User: How can an antibody grip a mostly helical surface where leucine, methionine and proline lie among charged side chains? The target is a TusA family sulfurtransferase from Pseudomonadota.

Target: MQIDKEIDARGLNCPLPLMKARKAIAEMQSGQVLRVVATDSASMRDFLAYARQAGHEMLEQQNVGREYIHVLRCR

Starting Fv: VH: QITLKESGPTLVKPTQTLTLTCTFSGFSLDAGLVAVSWIRQPPGKALEWLASIFVGDHKDYNPSLKSRLTVTKDTSKNQVVLTMTNMDPVDTATYYCARADFYILDYWGQGTLVTVSS VL: DIQMTQSPSSLSTSVGDRVTITCRASQDIYKFVAWYQQKPGKAPKLLIYDASNLQSGVASRFSGSGSGTDFTFTISSLQPEDVATYFCQQTLSSLLTFGQGTKLEIK

Modelled complex:
Amino acid sequence: MQIDKEIDARGLNCPLPLMKARKAIAEMQSGQVLRVVATDSASMRDFLAYARQAGHEMLEQQNVGREYIHVLRCR
Amino acid sequence: QITLKESGPTLVKPTQTLTLTCTFSGFSLDAGLVAVSWIRQPPGKALEWLASIFVGDHKDYNPSLKSRLTVTKDTSKNQVVLTMTNMDPVDTATYYCARADFYILDYWGQGTLVTVSS
Amino acid sequence: DIQMTQSPSSLSTSVGDRVTITCRASQDIYKFVAWYQQKPGKAPKLLIYDASNLQSGVASRFSGSGSGTDFTFTISSLQPEDVATYFCQQTLSSLLTFGQGTKLEIK
Repeated sequence: MQIDKEIDARGLNCPLPLMKARKAIAEMQSGQVLRVVATDSASMRDFLAYARQAGHEMLEQQNVGREYIHVLRCR
Repeated sequence: QITLKESGPTLVKPTQTLTLTCTFSGFSLDAGLVAVSWIRQPPGKALEWLASIFVGDHKDYNPSLKSRLTVTKDTSKNQVVLTMTNMDPVDTATYYCARADFYILDYWGQGTLVTVSS
Repeated sequence: DIQMTQSPSSLSTSVGDRVTITCRASQDIYKFVAWYQQKPGKAPKLLIYDASNLQSGVASRFSGSGSGTDFTFTISSLQPEDVATYFCQQTLSSLLTFGQGTKLEIK
């Protein structure tokens, strides 16, 4: 899977990982893929809700160790 | 139905501390970008944001007023409390609490006028 | 801080006229602007979010457009009940900032 943009949201707590992603997606084109790495467990709920509200496709969501990884395709 | 209502004193003397309570219903602070925000408006003037509080106790403050502001929440009562120290007559304003969703203020309380006067 | 500069500061027009209010951000805020209506003695009411999306229950004569730094709010045909002050707000940063407002009157 080709990642068009990756952002590092480790060490950031709610709501900052989602706000960083929202800003990144505003710079991206439809169909492009964003990867976000976070450490706040709230990001699992937040990114799912954001993707549903904004119409982005959640391609992958995993917990690896202390990291939470979110991969979204921009609508 | 989402509602918010401000309560607290309407008259405060210079140098005193203002404490305002926002009581809300119809939502909780459990979504990632949902917050309760405090905004004030001096009579006839522009809106000025003061503070926001989110789920997980993240807080943001207006940098020009940060040393005077404290915001806290009591989730068991659906309340948010704003404290503003060292009040001055220039702080006379209507104080609002509002729900912020992605920083969009979609529901507002009716506001409470606080007058700072000797 | 992201500064929002609103123009004009006041406006007096006739019922049925098209009203245009502009807002400029000090930096690129993409589409992240909201517009509010405030009638005397009342709290602001959200009309438009994300530059062009009409809030539920808001009349279709209200609209918004723009992206980047320049945003426009339009009332297609002014009604008497639209006498109010209108504010823009950037919604990109958690440090919320507002335009100074536009007072709209009927002449």

Model: It has to cover nonpolar groups without stranding charges away from water or a partner. Every structure and binding outcome here comes from computation, not experiment. Numbering is sequential along each chain; binder residues carry VH or VL, and the rest are the target's. Each mutant is built on the incumbent, the best design so far.

User: Does VH Phe54 to Trp leave binding better or worse than the start?

Model: Better, by prediction, so it becomes the incumbent. In CDR-H2, phenylalanine touches Pro15, while the larger indole also reaches Met19, plausibly burying more nonpolar surface. The pose shifts: VH His58 gains Leu16, and VL Tyr30 loses its hydrogen bond to Glu27.

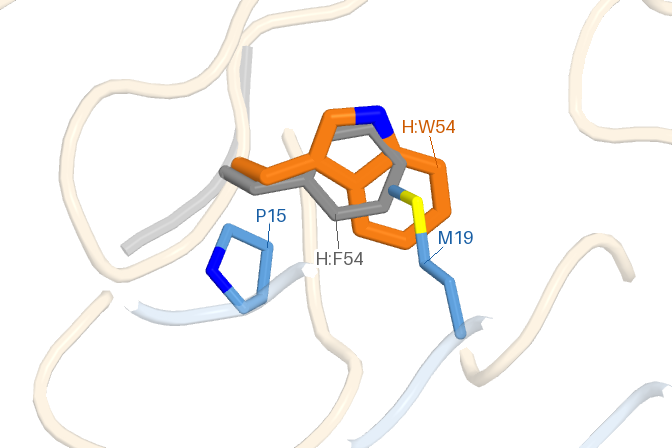
VH Phe54 to Trp beside Pro15 and Met19, with the old side chain gray, the new orange and target residues blue. Dashes in these pictures mark polar contacts in a single prediction; the text goes by what most predictions agree on, which may be fewer bonds.

User: Should VH Asp101 to Tyr with VL Thr91 to Tyr keep, gain or lose binding?

Model: It is expected to lose a great deal. VH Asp101 hydrogen-bonds to Gln53, and VL Thr91 has a backbone hydrogen bond with Arg22. The mutant has no reliable pose, and neither tyrosine can be blamed alone.

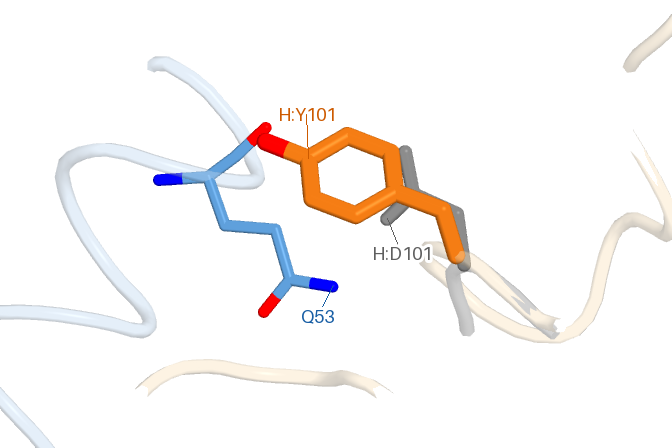
VH Asp101 to Tyr near Gln53, overlaid on the earlier pose.

User: Which way does VL Phe32 to Ile shift affinity?

Model: Sharply downward, in the prediction. This CDR-L1 ring lies against Arg22 and Ala26, and isoleucine yields no convincing complex. A flat aromatic face probably suits arginine better than a short, branched chain.

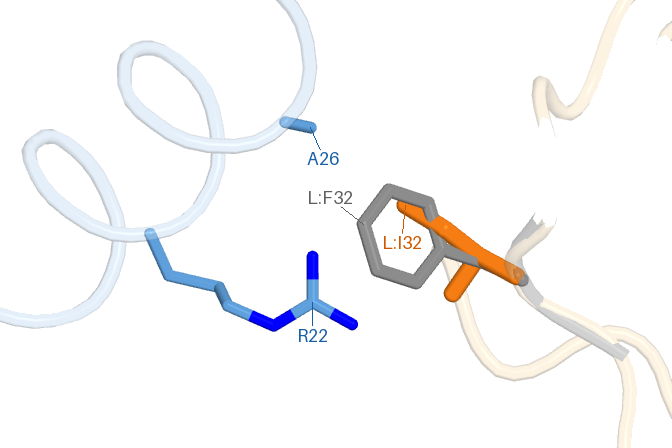
VL Phe32 to Ile near Arg22 and Ala26, overlaid on the earlier pose.

User: What's the verdict on VH Phe102 to Leu with VH Tyr103 to Pro?

Model: Favorable: stronger predicted binding, and both carry forward. As the pose shifts, VH Leu102 keeps Arg22 and Tyr50 but trades Gln53 and Ala54 for Leu18. VH residue 103 moves from Arg22 to Met19. A slimmer CDR-H3 may fit this nonpolar patch better.

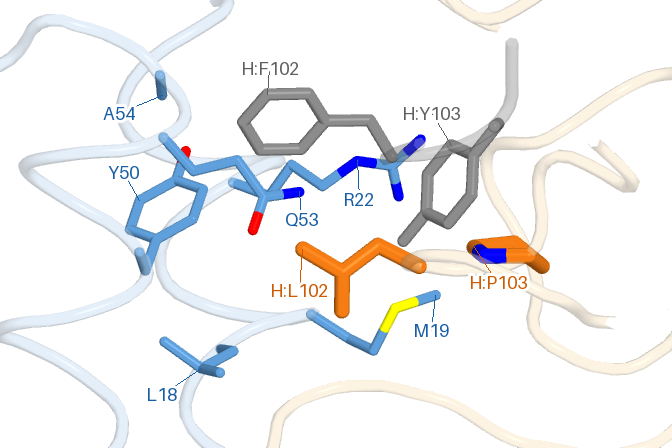
VH Phe102 to Leu and VH Tyr103 to Pro among Leu18, Met19, Arg22 and Tyr50.

User: Is VH Trp54 to Leu with VH His58 to Glu better or worse than the incumbent?

Model: Far worse, as modelled, with no dependable pose. The original rings cover Pro15 and Leu16, where a smaller side chain and an added charge may both fit poorly.

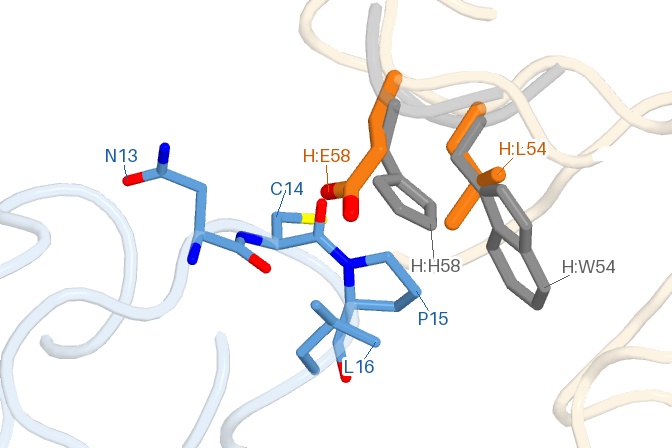
VH Trp54 to Leu and VH His58 to Glu near Pro15 and Leu16, overlaid on the earlier pose.

User: Is VH Gly56 to Lys expected to keep, gain or lose binding?

Model: It is expected to lose binding. Glycine has no steady contact, whereas lysine reaches Cys14 and Ala42. Added contacts do not explain the loss; perhaps CDR-H2 needs glycine's backbone freedom.

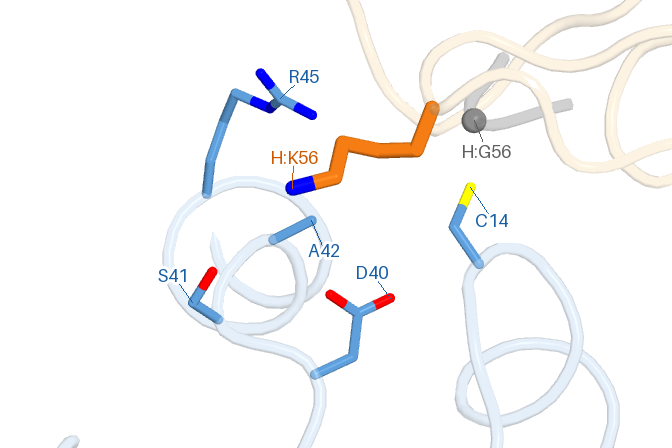
VH Gly56 to Lys beside Cys14 and Ala42.

User: Predict how VH Val55 to Lys with VH Leu102 to Phe shifts affinity.

Model: Neither way; predicted affinity is about unchanged, so the incumbent stays. Lysine rests on Cys14, which valine only grazes, and forms a salt bridge with Asp46. Phenylalanine adds Pro15 and Met19. Losses may offset this: VH Leu33 leaves Ala49, and VH Asp101 releases Gln53.

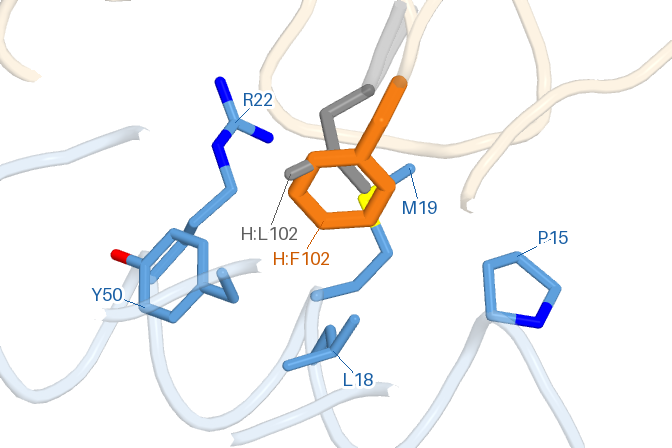
VH Leu102 to Phe among Pro15, Leu18, Met19, Arg22 and Tyr50.

User: What's the verdict on VH His58 to Arg, VH Leu102 to Glu and VL Phe32 to Tyr?

Model: Unfavorable: much weaker predicted binding, and no trustworthy pose. The originals cover Pro15 and Leu16; Leu18, Arg22 and Tyr50; and Arg22 and Ala26, respectively. Two new charges beside nonpolar surface may be costly.

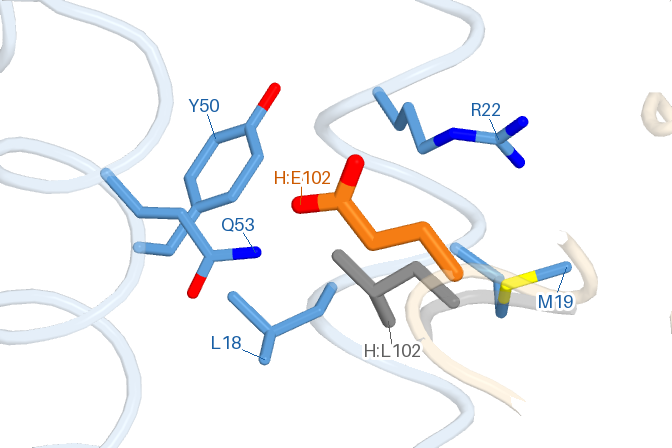
VH Leu102 to Glu near Leu18, Arg22 and Tyr50, overlaid on the earlier pose.

User: Does VH Asp30 to Ser with VH Pro103 to Leu bind better or worse?

Model: Better, as computed, and both are kept. In CDR-H1, serine makes a backbone hydrogen bond with Arg45, where aspartate has no lasting contact. Leucine, like proline, sits on Met19. VH Gly32 gains a backbone hydrogen bond with Asp46 as VH Leu33 leaves it. Either mutation could drive the gain.

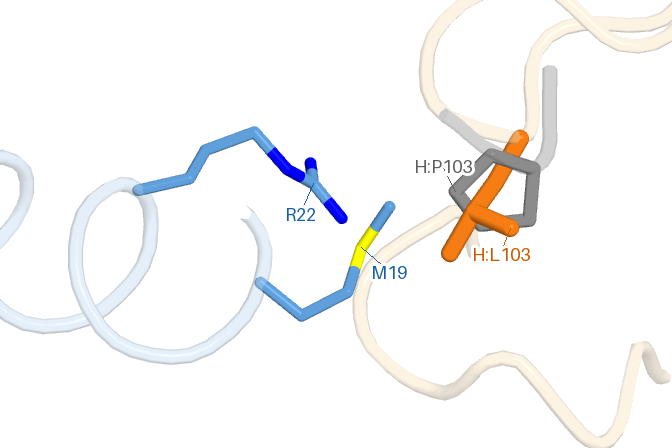
VH Pro103 to Leu beside Met19 and Arg22.

User: Should VH Val55 to Asp, VH Asp101 to Tyr and VL Val33 to Leu keep, gain or lose binding?

Model: They are expected to gain, and all three join the incumbent. Aspartate replaces a glancing Cys14 contact with a salt bridge to Arg45. Tyrosine lies against Gln53 instead of hydrogen-bonding, and VL residue 33 still has no steady contact. Credit cannot be divided, but tolerance of VH Tyr101 here casts suspicion on VL Tyr91 earlier.

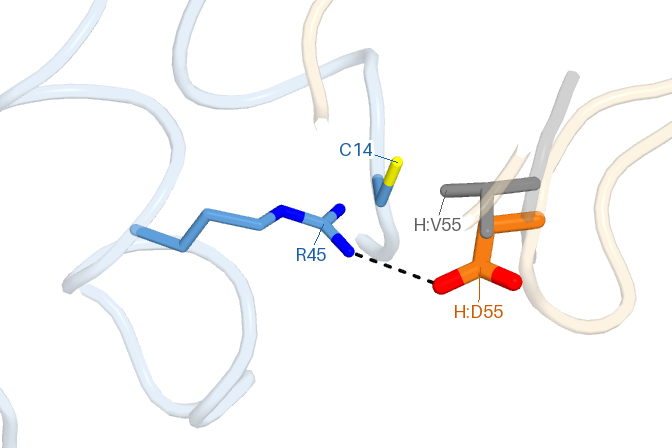
VH Val55 to Asp beside Cys14 and Arg45.

User: Which way does VL Leu92 to Ala move affinity?

Model: Downward, by prediction. This CDR-L3 leucine leans on Lys23 and has a backbone hydrogen bond with Arg22. Alanine merely brushes Arg22, suggesting that side-chain packing also positions the backbone.

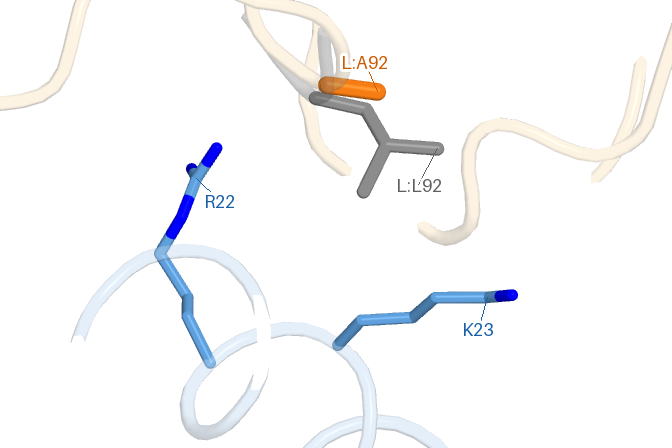
VL Leu92 to Ala beside Arg22 and Lys23.

User: What's the verdict on VH Ser30 to Gly with VH Leu102 to Asp?

Model: Unfavorable: weaker modelled binding. Aspartate gains a salt bridge and backbone hydrogen bond with Arg22 but gives up Tyr50. Glycine loses Arg45, and VL Leu92 leaves Lys23. The new ion pair apparently cannot repay those losses.

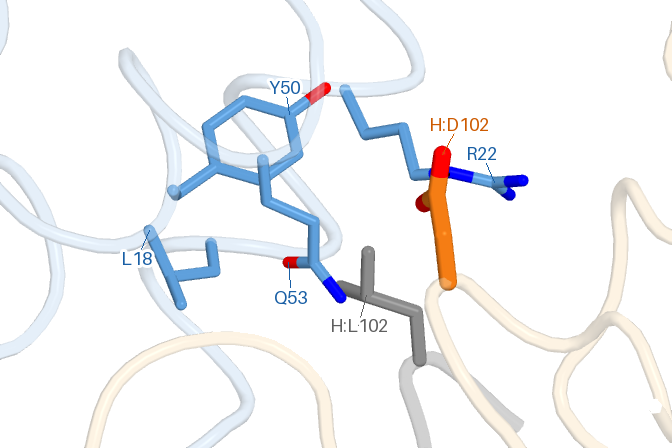
VH Leu102 to Asp among Arg22, Tyr50 and Gln53.

User: Tell me whether VH Leu33 to Trp binds better or worse.

Model: Far worse, in the prediction. Leucine nestles among Leu18, Asp46, Ala49 and Tyr50. Tryptophan keeps these neighbors, now hydrogen-bonding to the Asp46 backbone, but VH Leu102 loses Gln53 and VL Leu92 its bond to Arg22. The bulk may displace other loops.

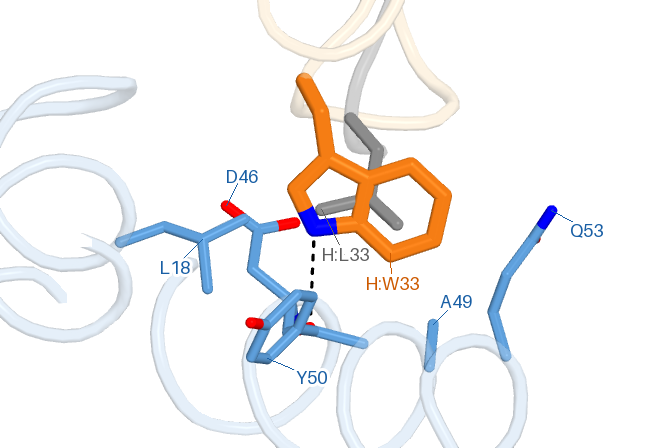
VH Leu33 to Trp among Leu18, Asp46, Ala49 and Tyr50.

User: Should VH Gly32 to Tyr, VL Phe32 to Asp and VL Leu92 to Glu keep, gain or lose binding?

Model: A large loss is expected. Tyrosine covers Asp46 and Ala49, where glycine only skims Arg45 and Asp46. Both acids pair with Lys23, but their predecessors' contacts with Arg22 and Ala26 vanish. The pose shifts, taking VH Leu33 off Ala49 and Tyr50. Salt bridges seem a poor substitute for that packing.

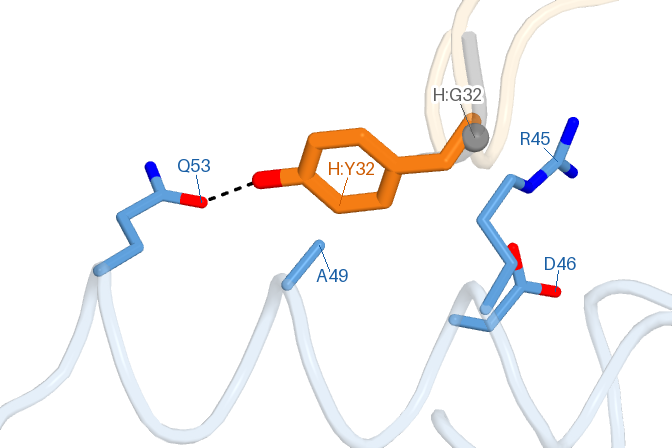
VH Gly32 to Tyr beside Arg45, Asp46 and Ala49.

User: Predict the direction for VH Gly32 to Ile with VH His58 to Ile.

Model: Steeply downward in predicted affinity, with no credible pose. Branched side chains might crowd glycine's spot near Arg45 and Asp46, or fail to match histidine's fit on Pro15 and Leu16.

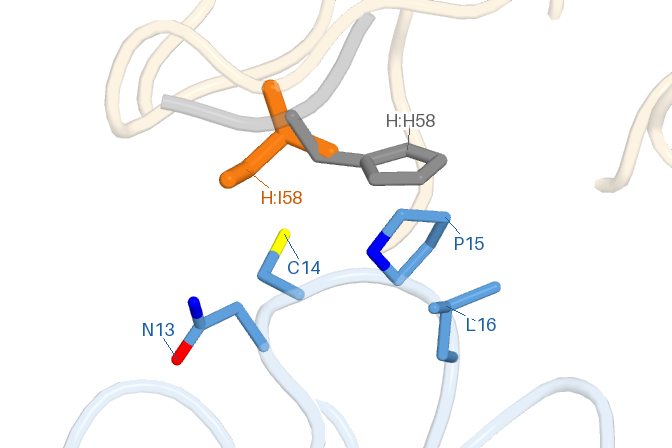
VH His58 to Ile near Pro15 and Leu16, overlaid on the earlier pose.

User: What's the verdict on VH Gly32 to Gln, VH His58 to Leu and VL Leu92 to Glu?

Model: Unfavorable: far weaker computed binding. The same two VH sites change, along with the leucine holding Arg22 and Lys23. Without a settled pose, the cause stays unresolved.

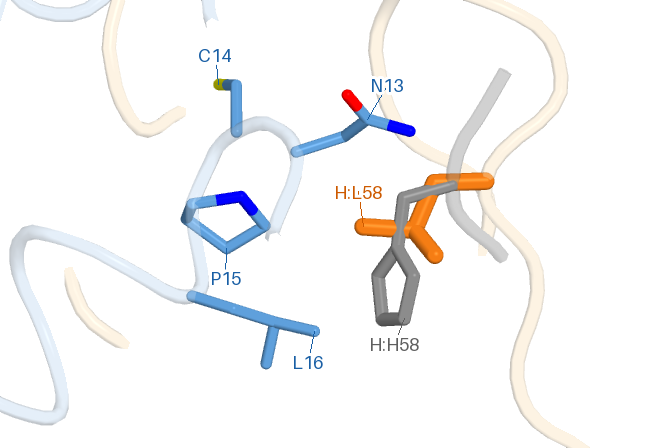
VH His58 to Leu near Pro15 and Leu16.

User: Is VH Ala31 to Arg with VH Leu33 to Ile better or worse?

Model: Far worse, as modelled. Arginine, like alanine, hardly reaches Arg45. Isoleucine keeps Leu18, Asp46 and Tyr50 but misses Ala49, and VH Leu102 loses Gln53. These small changes scarcely explain the drop; repulsion from Arg45 may contribute.

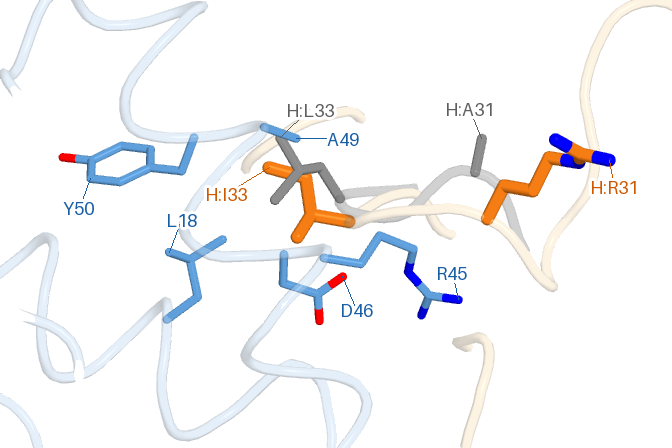
VH Ala31 to Arg and VH Leu33 to Ile near Leu18, Arg45, Ala49 and Tyr50.

User: Should VH Trp54 to Phe with VH Leu102 to Phe keep, gain or lose binding?

Model: It is expected to lose binding. VH Phe54 still touches Pro15, while VH Phe102 keeps Tyr50 and swaps Gln53 for Leu18 and Arg22. VH Leu33 loses Tyr50. This fits the earlier preference for tryptophan, though either mutation could contribute.

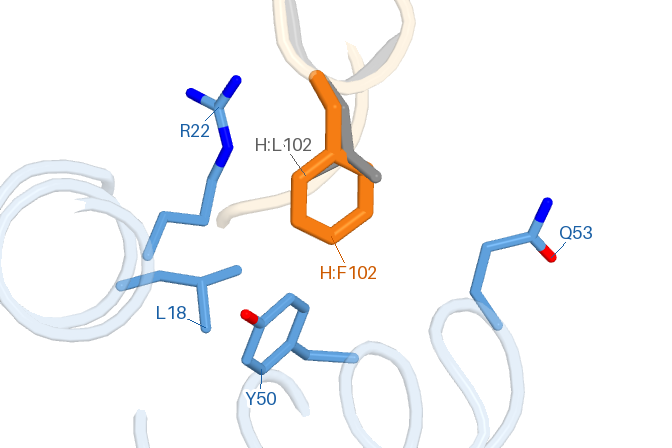
VH Leu102 to Phe among Leu18, Arg22, Tyr50 and Gln53.

User: Which design is best overall?

Model: The incumbent, predicted to bind far better than the start. Its new residues are VH Ser30, VH Trp54, VH Asp55, VH Tyr101, VH Leu102, VH Leu103 and VL Leu33.

Final Fv: VH: QITLKESGPTLVKPTQTLTLTCTFSGFSLSAGLVAVSWIRQPPGKALEWLASIWDGDHKDYNPSLKSRLTVTKDTSKNQVVLTMTNMDPVDTATYYCARAYLLILDYWGQGTLVTVSS VL: DIQMTQSPSSLSTSVGDRVTITCRASQDIYKFLAWYQQKPGKAPKLLIYDASNLQSGVASRFSGSGSGTDFTFTISSLQPEDVATYFCQQTLSSLLTFGQGTKLEIK

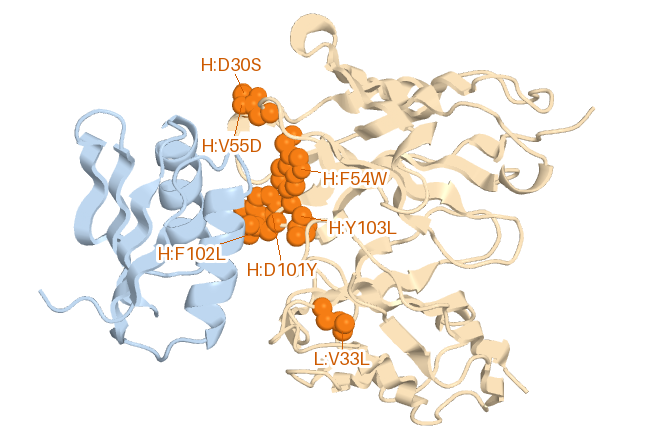
The final complex, with the target pale blue, the binder pale orange and mutated side chains as orange spheres.

User: What does this target want from a binder?

Model: The predictions favor closely fitted nonpolar side chains. Single mutations support tryptophan at VH 54 over Pro15, leucine at VH 33 between Leu18 and Tyr50, phenylalanine at VL 32 against Arg22, and leucine at VL 92 beside Lys23.

Combined mutations suggest leucines at VH 102 and VH 103 for Tyr50 and Met19, tyrosine at VH 101 for Gln53, and VH Ser30 and VH Asp55 as polar partners for Arg45. They also favor keeping VH His58 and VH Gly32, though neither is changed alone.

The predictions disfavor extra bulk at VH 33, lysine at VH 56, and trading established packing for charge, even when a salt bridge forms.